Biochemist: The target is a bacterial DUF2185 domain-containing protein: MLRRVTKLNSERRKDDSWPFRDPPEVAVFISKKILSGEEWIYCVTHDADDGAWQFHPASGFISEDDVSIVSLRTVYQLDPSIESLVDLPLGHMAWRETQRNSWEIQKNET

The starting nanobody, numbered sequentially along its chain, is: QVQLVESGGGLVQAEGSLRLSCLVSGDVSSVVLPGWYRQAPGKQREFVARITGYGRTKYADSVRGRFTISKDNSKKTLYLQMGSLQPEDTAVYYCRLLSPRDYWGQGTQVTVSS

Backbone model:
């Protein structure tokens, strides 16, 4: 169910409300622990070399089998706060001390 | 706190191989963009290879096909397998960990003799 059901609930406008330049179907990388709700999105990177988005938990080293590939739509539905990152430039990252904090943006240079 | 310690450098003949290791000690928040850089005398530090926290790799054109970056998350260790070494690969090699704080190792010398 959509959270916001104002005049934008005219179904056609659901597609018009997609905030990213990337298509909702674009594949992105995320931790299975974030998908399960065990962890939250601590850090987001927008890779310079191919435009990939990656969503990282606060845990440091994690097991290799923790990686999942899902659609950007899936991540947006999980945590709509990533809408603040639609203009995150390539080669930059956004991170936050807690899930409620504003994002801190920095260049992550290759 | 957090320390990155490189090892595995040394003197090797051209066409030889070396494997560098970088042990991460301490408590890091995230492993976002581990990588290797190098600096030859009188030159700027340059990118060699990186591997994302989720395993995607990128290499400088000068090393593509000869070097392989990898990591072992359970051992908190980043690796660089270097093959077909040439004198132009002579440099101090540094590991780097972006987490979002930027950590650098002290470097390990690689010298390739002709």
């Amino acid at each position: 169910m959509l959270r916001r059901v104002t005049k934008l609930n005219s179904e056609r406008r659901k597609d018009d409300s997609w905030p990213f330049r990337d298509p909702p179907e674009v594949a992105v990388f995320i931790s299975k622990k974030i998908l399960s709700g065990e962890e939250w999105i601590y850090c987001v990177t927008h890779d310079a070399d191919d435009g990939a988005w990656q969503f990282h938990p606060a845990s440091g080293f994690i097991s290799e089998d923790d990686v999942s590939i899902v659609s950007l739509r899936t991540v947006y539905q999980l945590d709509p706060s990533i809408e603040s990152l639609v203009d995150l430039p390539l080669g930059h990252m956004a991170w936050r001390e807690t899930q409620r904090n504003s994002w801190e943006i920095q260049k992550n240079e290759t | 706190q957090v320390q990155l310690v490189e090892s595995g450098g040394g003197l090797v003949q051209a066409e030889g191989s070396l494997r560098l290791s970088c042990l991460v000690s301490g408590d890091v928040s995230s492993v976002v963009l581990p990588g290797w850089y190098r600096q030859a005398p009188g030159k700027q530090r340059e990118f060699v290879a990186r591997i994302t926290g989720y395993g995607r790799t990128k290499y400088a054109d000068s090393v593509r096909g000869r070097f392989t970056i990898s990591k072992d998350n359970s051992k908190k260790t980043l690796y660089l397998q270097m093959g077909s070494l040439q004198p132009e690969d002579t440099a101090v090699y540094y590991c780097r960990l972006l987490s979002p704080r930027d950590y650098w190792g002290q470097g390990t010398q690689v010298t390739v003799s002709s």

Structural biologist: All structures and outcomes here are computed predictions, not measurements.

Biochemist: Does histidine in place of the binder's Gly53, with tyrosine in place of Pro100, weaken binding?

Structural biologist: Yes, it is predicted to. Gly53 in CDR2 only grazes target His56, while Pro100 in CDR3 rests against target Tyr42 and Trp95 and hydrogen-bonds through its backbone to Gln106. The variant has no reliable pose, and neither mutation can be blamed alone.

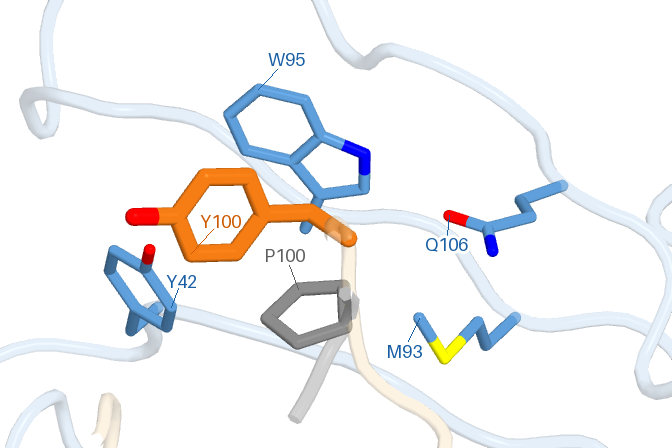
Tyrosine (orange) in place of Pro100 (gray), with target Tyr42, Met93, Trp95 and Gln106 (blue). In every panel, a dashed line is a polar contact in that particular model; the discussion ignores those that don't recur across predictions.

Biochemist: Would threonine in place of Ser29 improve our hit?

Structural biologist: Yes, a predicted improvement, and this becomes the template for further mutations. This CDR1 position keeps touching target Tyr42 and loses a backbone hydrogen bond to Gly60, while binder Ser30 gains one to target Ala58. The branched side chain may settle the loop differently.

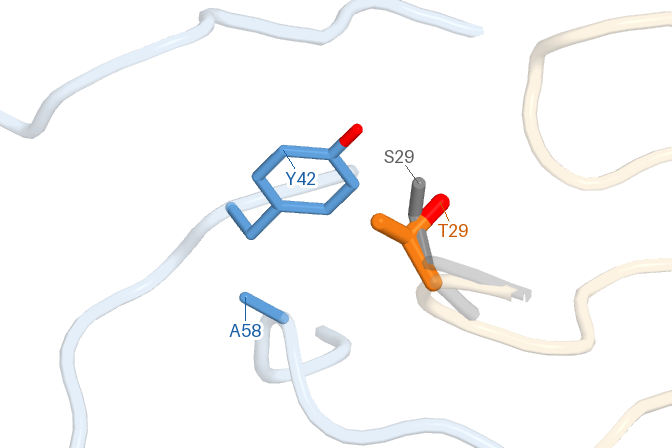
Threonine in place of Ser29, with target Tyr42 and Ala58.

Biochemist: Could isoleucine in place of Val32, with phenylalanine in place of Tyr54, weaken the interaction?

Structural biologist: Unlikely; predicted binding is similar, and the template stays. In CDR1, isoleucine keeps target Cys43 and Met93 but loses His56. In CDR2, phenylalanine gives up hydrogen bonds to the target backbone at Ser31 and Phe55 but stays among Phe29, Ile30 and Val67, suggesting the ring matters more than the hydroxyl.

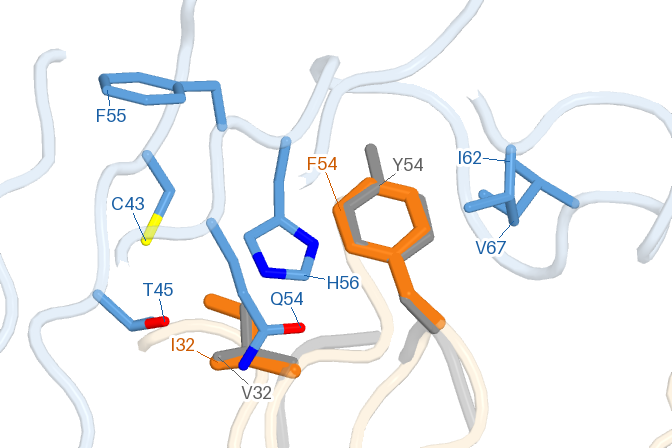
Phenylalanine in place of Tyr54 and isoleucine in place of Val32, with target Cys43, Phe55 and His56.

Biochemist: What's alanine in place of Val31 likely to do to binding?

Structural biologist: Diminish it, by prediction. The smaller CDR1 residue keeps target Phe61 but loses Gly60, and binder Ser30 loses its backbone bond to target Ala58. Valine may support this template's loop arrangement.

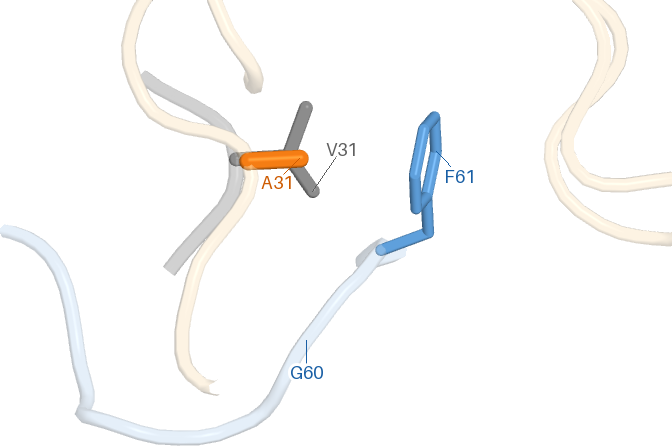
Alanine in place of Val31, with target Gly60 and Phe61.

Biochemist: Does threonine in place of Lys58, with tyrosine in place of Pro100, weaken binding?

Structural biologist: Yes, the predicted loss is large. Lys58 in CDR2 only brushes target Asp49, whereas Pro100 fits against target Tyr42, Met93 and Trp95. That makes losing proline a suspect, but there is no trustworthy pose to inspect.

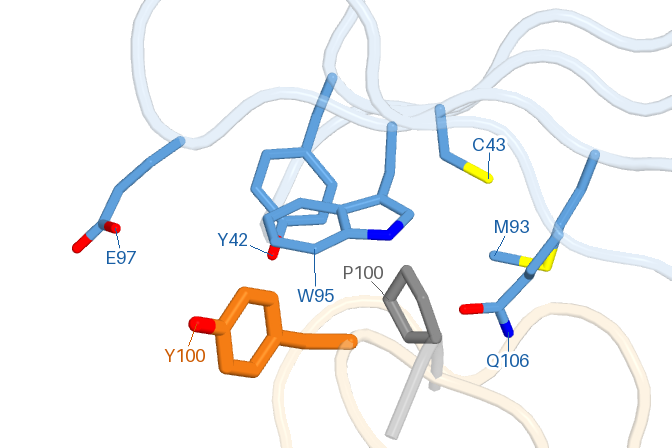
Tyrosine in place of Pro100, with target Tyr42, Met93 and Trp95.

Biochemist: Would alanine in place of Tyr54, with valine in place of Pro100, improve on the template?

Structural biologist: No, a major predicted setback, again without a dependable pose. Alanine removes the ring lying among target Phe29, Phe55 and Val67, and valine removes proline's backbone constraint beside target Trp95. Either could contribute.

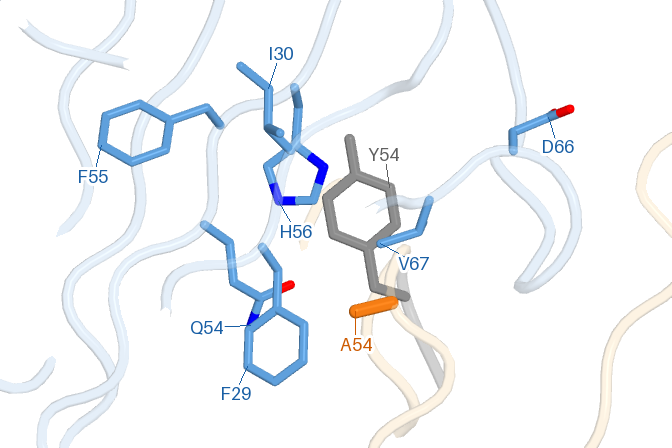
Alanine in place of Tyr54, with target Phe29, Phe55 and Val67.

Biochemist: Could histidine in place of Arg56, with isoleucine in place of Leu98, weaken the interaction?

Structural biologist: Yes, that is expected. Arg56 in CDR2 forms salt bridges with target Asp47 and Asp50; the shorter, mostly neutral histidine hardly reaches Asp50. Isoleucine in CDR3 keeps target Met93 and Asn108. Lost charge pairing is a plausible cause, though CDR1 also loses contacts and the mutations are not separated.

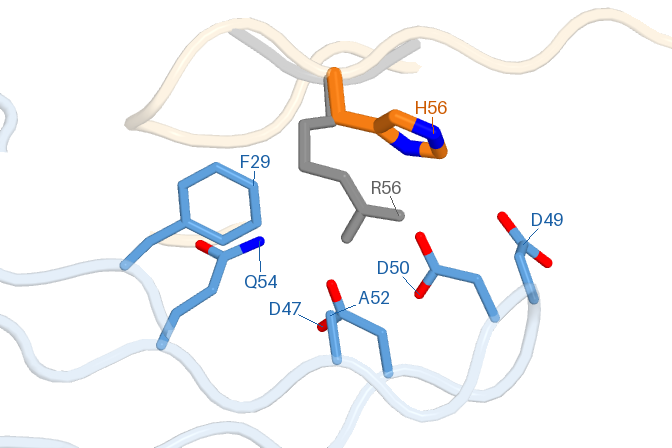
Histidine in place of Arg56, with target Phe29, Asp47 and Asp50.

Biochemist: What's proline in place of Ser99 likely to do?

Structural biologist: Reduce predicted binding. This CDR3 serine has no stable contact, and proline reaches target Tyr42, Cys43, Met93 and Trp95. However, binder Thr29, Ser30 and Val32 lose their respective contacts with target Tyr42, Pro57 and Met93, so proline may gain its place at CDR1's expense.

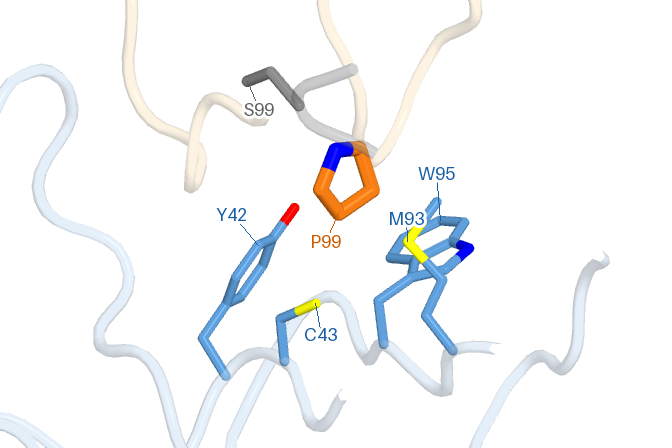
Proline in place of Ser99, with target Tyr42, Cys43, Met93 and Trp95.

Biochemist: Does asparagine in place of Gly53, with phenylalanine in place of Tyr54, weaken binding?

Structural biologist: No, it strengthens predicted binding, and both mutations enter the template. Asparagine hydrogen-bonds to target His56, which glycine scarcely met, and both new residues touch target Ile62. These gains may outweigh losing tyrosine's hydrogen bonds and binder Arg50's salt bridge to target Asp49, but the credit belongs to the pair.

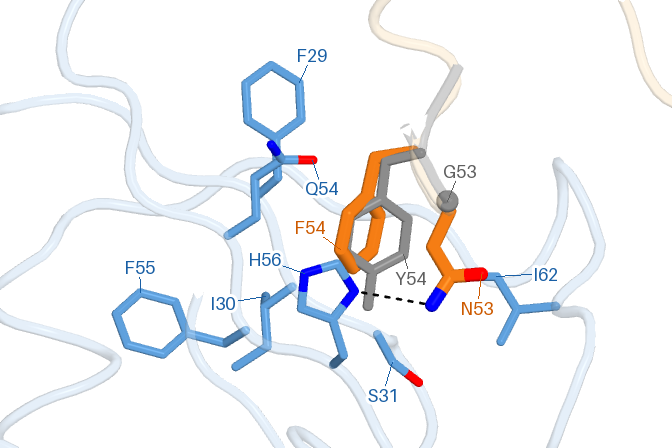
Phenylalanine in place of Tyr54 and asparagine in place of Gly53, with target Phe29, His56 and Ile62.

Biochemist: Would restoring serine in place of Thr29 improve our hit?

Structural biologist: No, it is modelled as a lateral change, so threonine stays. Serine trades backbone hydrogen bonds with target Ser59 and Gly60 for contact with Tyr42, perhaps an even exchange.

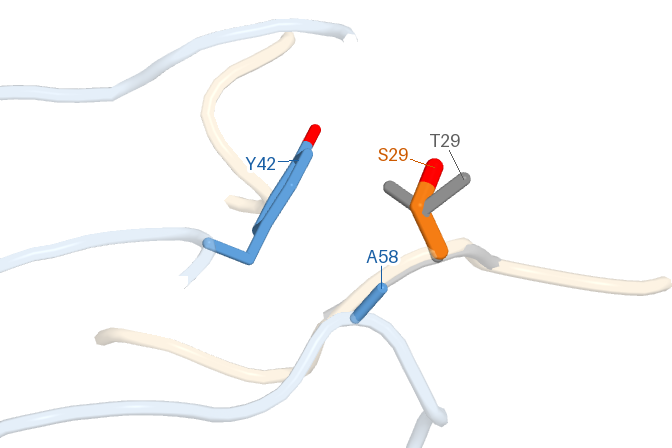
Serine in place of Thr29, with target Tyr42 and Ala58.

Biochemist: Could tyrosine in place of both Phe54 and Pro100 weaken the interaction?

Structural biologist: Yes, predicted binding falls sharply. Tyr54 recovers its hydrogen bonds to target Ser31 and Phe55, but Tyr100 keeps only target Trp95 of proline's partners. The restored bonds apparently cannot compensate.

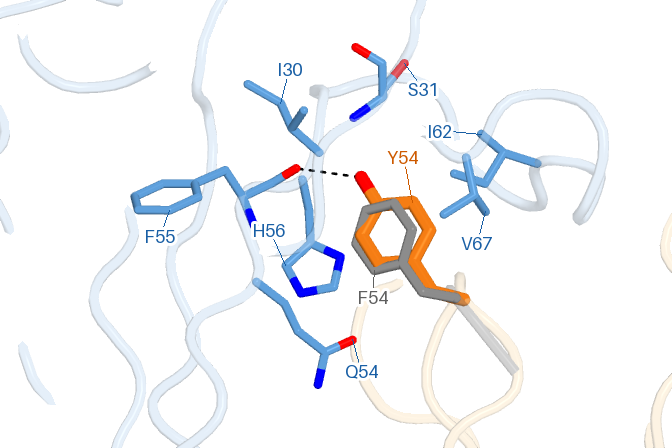
Tyrosine in place of Phe54, with target Ser31, Phe55 and His56.

Biochemist: What's tyrosine in place of Pro100 likely to do alone?

Structural biologist: Greatly diminish predicted binding. Contacts with target Tyr42 and Met93 disappear, along with the hydrogen bond to Gln106. This mutation is damaging by itself, probably because proline's compact ring both fits the surface and positions the backbone.

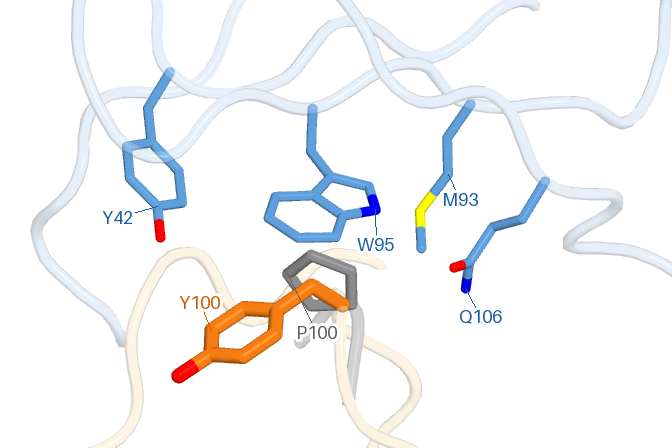
Tyrosine in place of Pro100, with target Tyr42, Met93, Trp95 and Gln106.

Biochemist: Does asparagine in place of Leu33, with serine in place of Thr52, weaken binding?

Structural biologist: No, computed binding looks unaffected, and the template stays. Asparagine in CDR1 only skims target Asn108, which leucine leans on. Serine in CDR2 loses packing against target Gln54 but keeps the hydrogen bond. Gains elsewhere, including binder Arg50 pairing with target Asp49, may offset this.

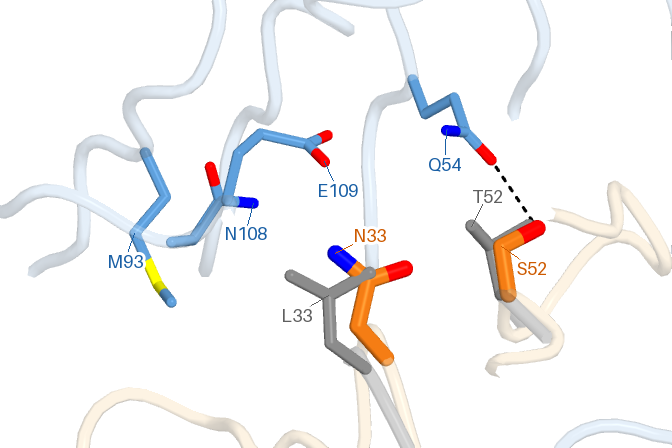
Serine in place of Thr52 and asparagine in place of Leu33, with target Gln54 and Asn108.

Biochemist: Would isoleucine in place of Phe54 improve on the template?

Structural biologist: No, a large predicted setback. Isoleucine keeps target Phe29 and Val67 but loses Ile30, Gln54, Phe55, His56 and Ile62. Being hydrophobic seems insufficient without the ring's reach.

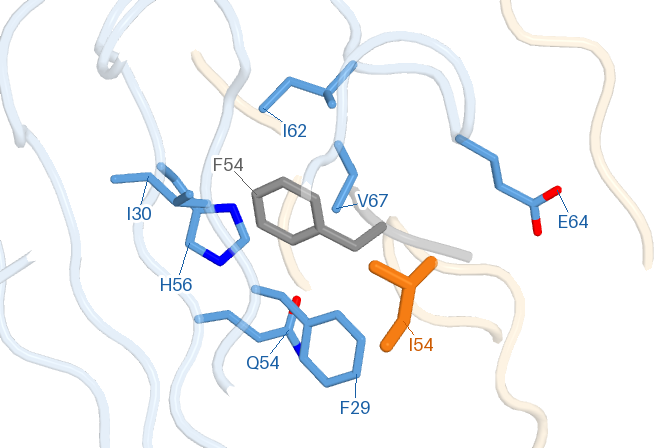
Isoleucine in place of Phe54, with target Phe29, Ile62 and Val67.

Biochemist: Could tyrosine in place of Val32 weaken the interaction?

Structural biologist: Yes, it is expected to weaken it greatly. Tyrosine keeps target Cys43 and His56 but loses Met93, and binder Pro100 loses its hydrogen bond to target Gln106. The extra bulk may disturb the neighbouring CDR3.

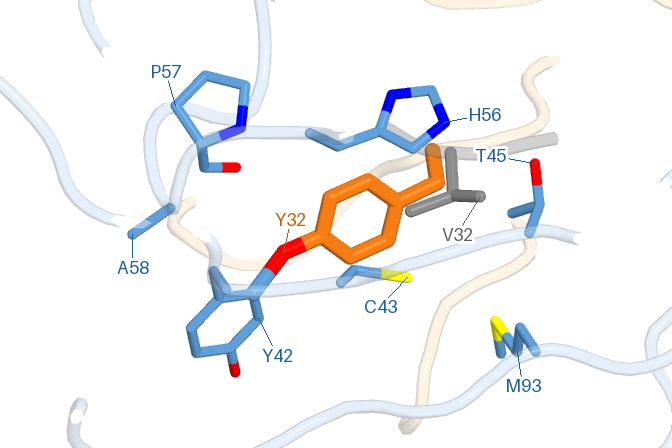
Tyrosine in place of Val32, with target Cys43, His56 and Met93.

Biochemist: What's tryptophan in place of Arg56 likely to do?

Structural biologist: Cut predicted binding severely. Tryptophan still meets target Phe29 but cannot form salt bridges with Asp47 and Asp50, and binder Thr52 loses its hydrogen bond to target Gln54. This acidic patch appears to need a positive charge.

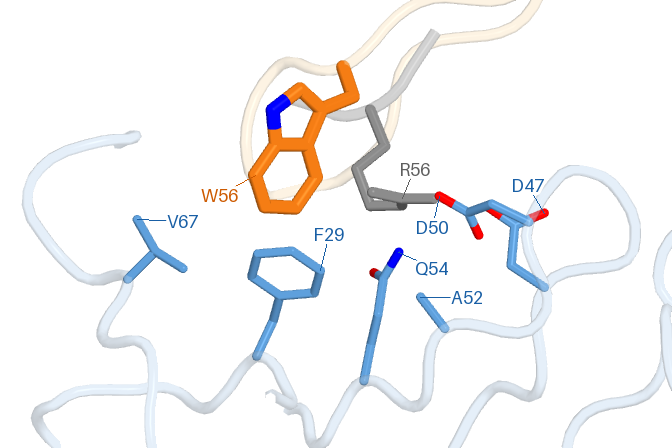
Tryptophan in place of Arg56, with target Phe29, Asp47 and Asp50.

Biochemist: Does serine in place of Asn53, with methionine in place of Phe54, weaken binding?

Structural biologist: Yes, by a wide predicted margin. Serine keeps asparagine's contacts with target His56 and Ile62, and methionine keeps most of the ring's, exchanging target Phe55 for Ser31. The contacts do not explain so large a loss.

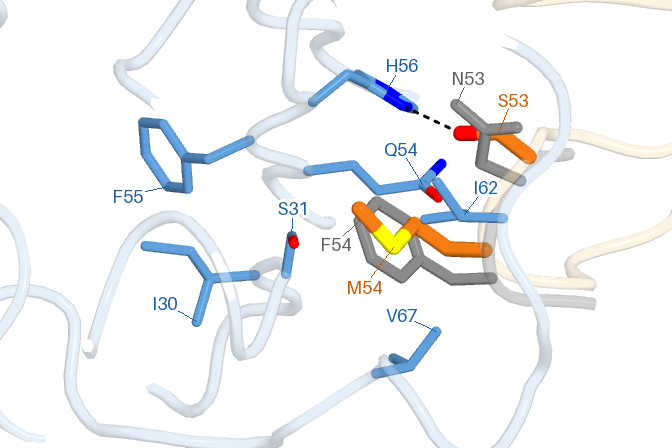
Methionine in place of Phe54 and serine in place of Asn53, with target Ser31, Phe55, His56 and Ile62.

Biochemist: Would alanine in place of Val31 improve the current template?

Structural biologist: Yes, a predicted improvement, and it is carried forward. Alanine keeps target Phe61 and forms a backbone hydrogen bond with Gly60, while binder Thr29 gains target Tyr42 and Ala58. The same mutation is unfavorable before positions 53 and 54 change, so CDR2 may influence how CDR1 settles.

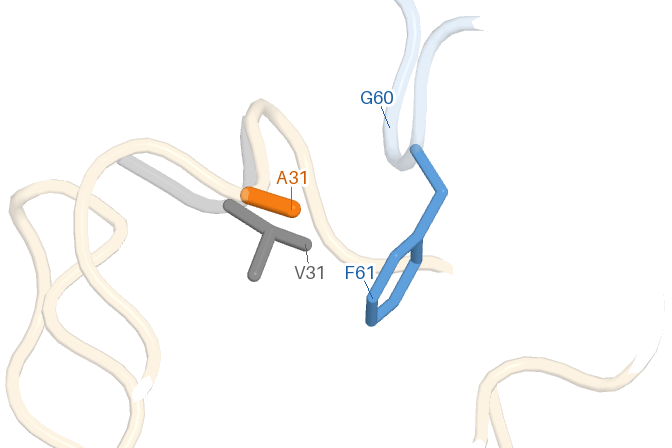
Alanine in place of Val31, with target Gly60 and Phe61.

Biochemist: Could proline in place of Ser99 weaken this template's interaction?

Structural biologist: Yes, the predicted drop is large. Serine just grazes target Tyr42, whereas proline again lies against Tyr42, Cys43, Met93 and Trp95. Binder Thr29 loses target Tyr42, Ala58 and its backbone bond to Ser59, once more suggesting competition with CDR1.

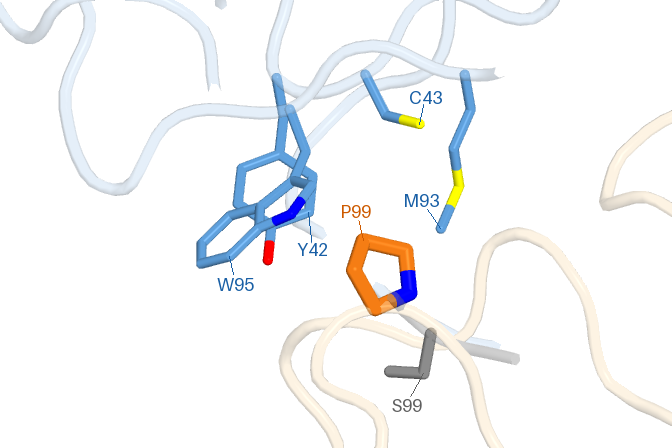
Proline in place of Ser99, with target Tyr42, Cys43, Met93 and Trp95.

Biochemist: Which design is best overall?

Structural biologist: The one with threonine in place of Ser29, alanine in place of Val31, asparagine in place of Gly53 and phenylalanine in place of Tyr54. It has a confidently modelled interface and is predicted to bind far better than the start: QVQLVESGGGLVQAEGSLRLSCLVSGDVTSAVLPGWYRQAPGKQREFVARITNFGRTKYADSVRGRFTISKDNSKKTLYLQMGSLQPEDTAVYYCRLLSPRDYWGQGTQVTVSS

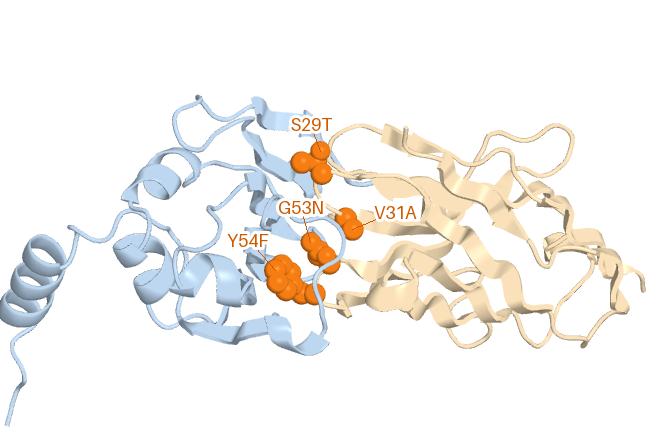
The final complex, with the target pale blue, the binder pale orange and side chains that differ from the start as orange spheres.

Biochemist: What does this target want from a binder?

Structural biologist: In CDR2, the predictions favor an aromatic ring at 54 among target Phe29, Phe55 and Val67, best as phenylalanine paired with Asn53. They also favor arginine at 56, facing target Asp47 and Asp50. In CDR3 they favor proline at 100 against target Tyr42 and Trp95.

CDR1 does best with modest side chains: threonine or serine at 29, valine or possibly isoleucine at 32, and alanine at 31 once Asn53 and Phe54 are present. The binder's framework Val24, Asn73 and Lys76 also meet target Phe61, though no variant tests them.

The predictions argue against tyrosine at 32 or 100, a nonaromatic residue at 54, loss of the charge at 56, and proline at 99, whose added contacts come with losses in CDR1.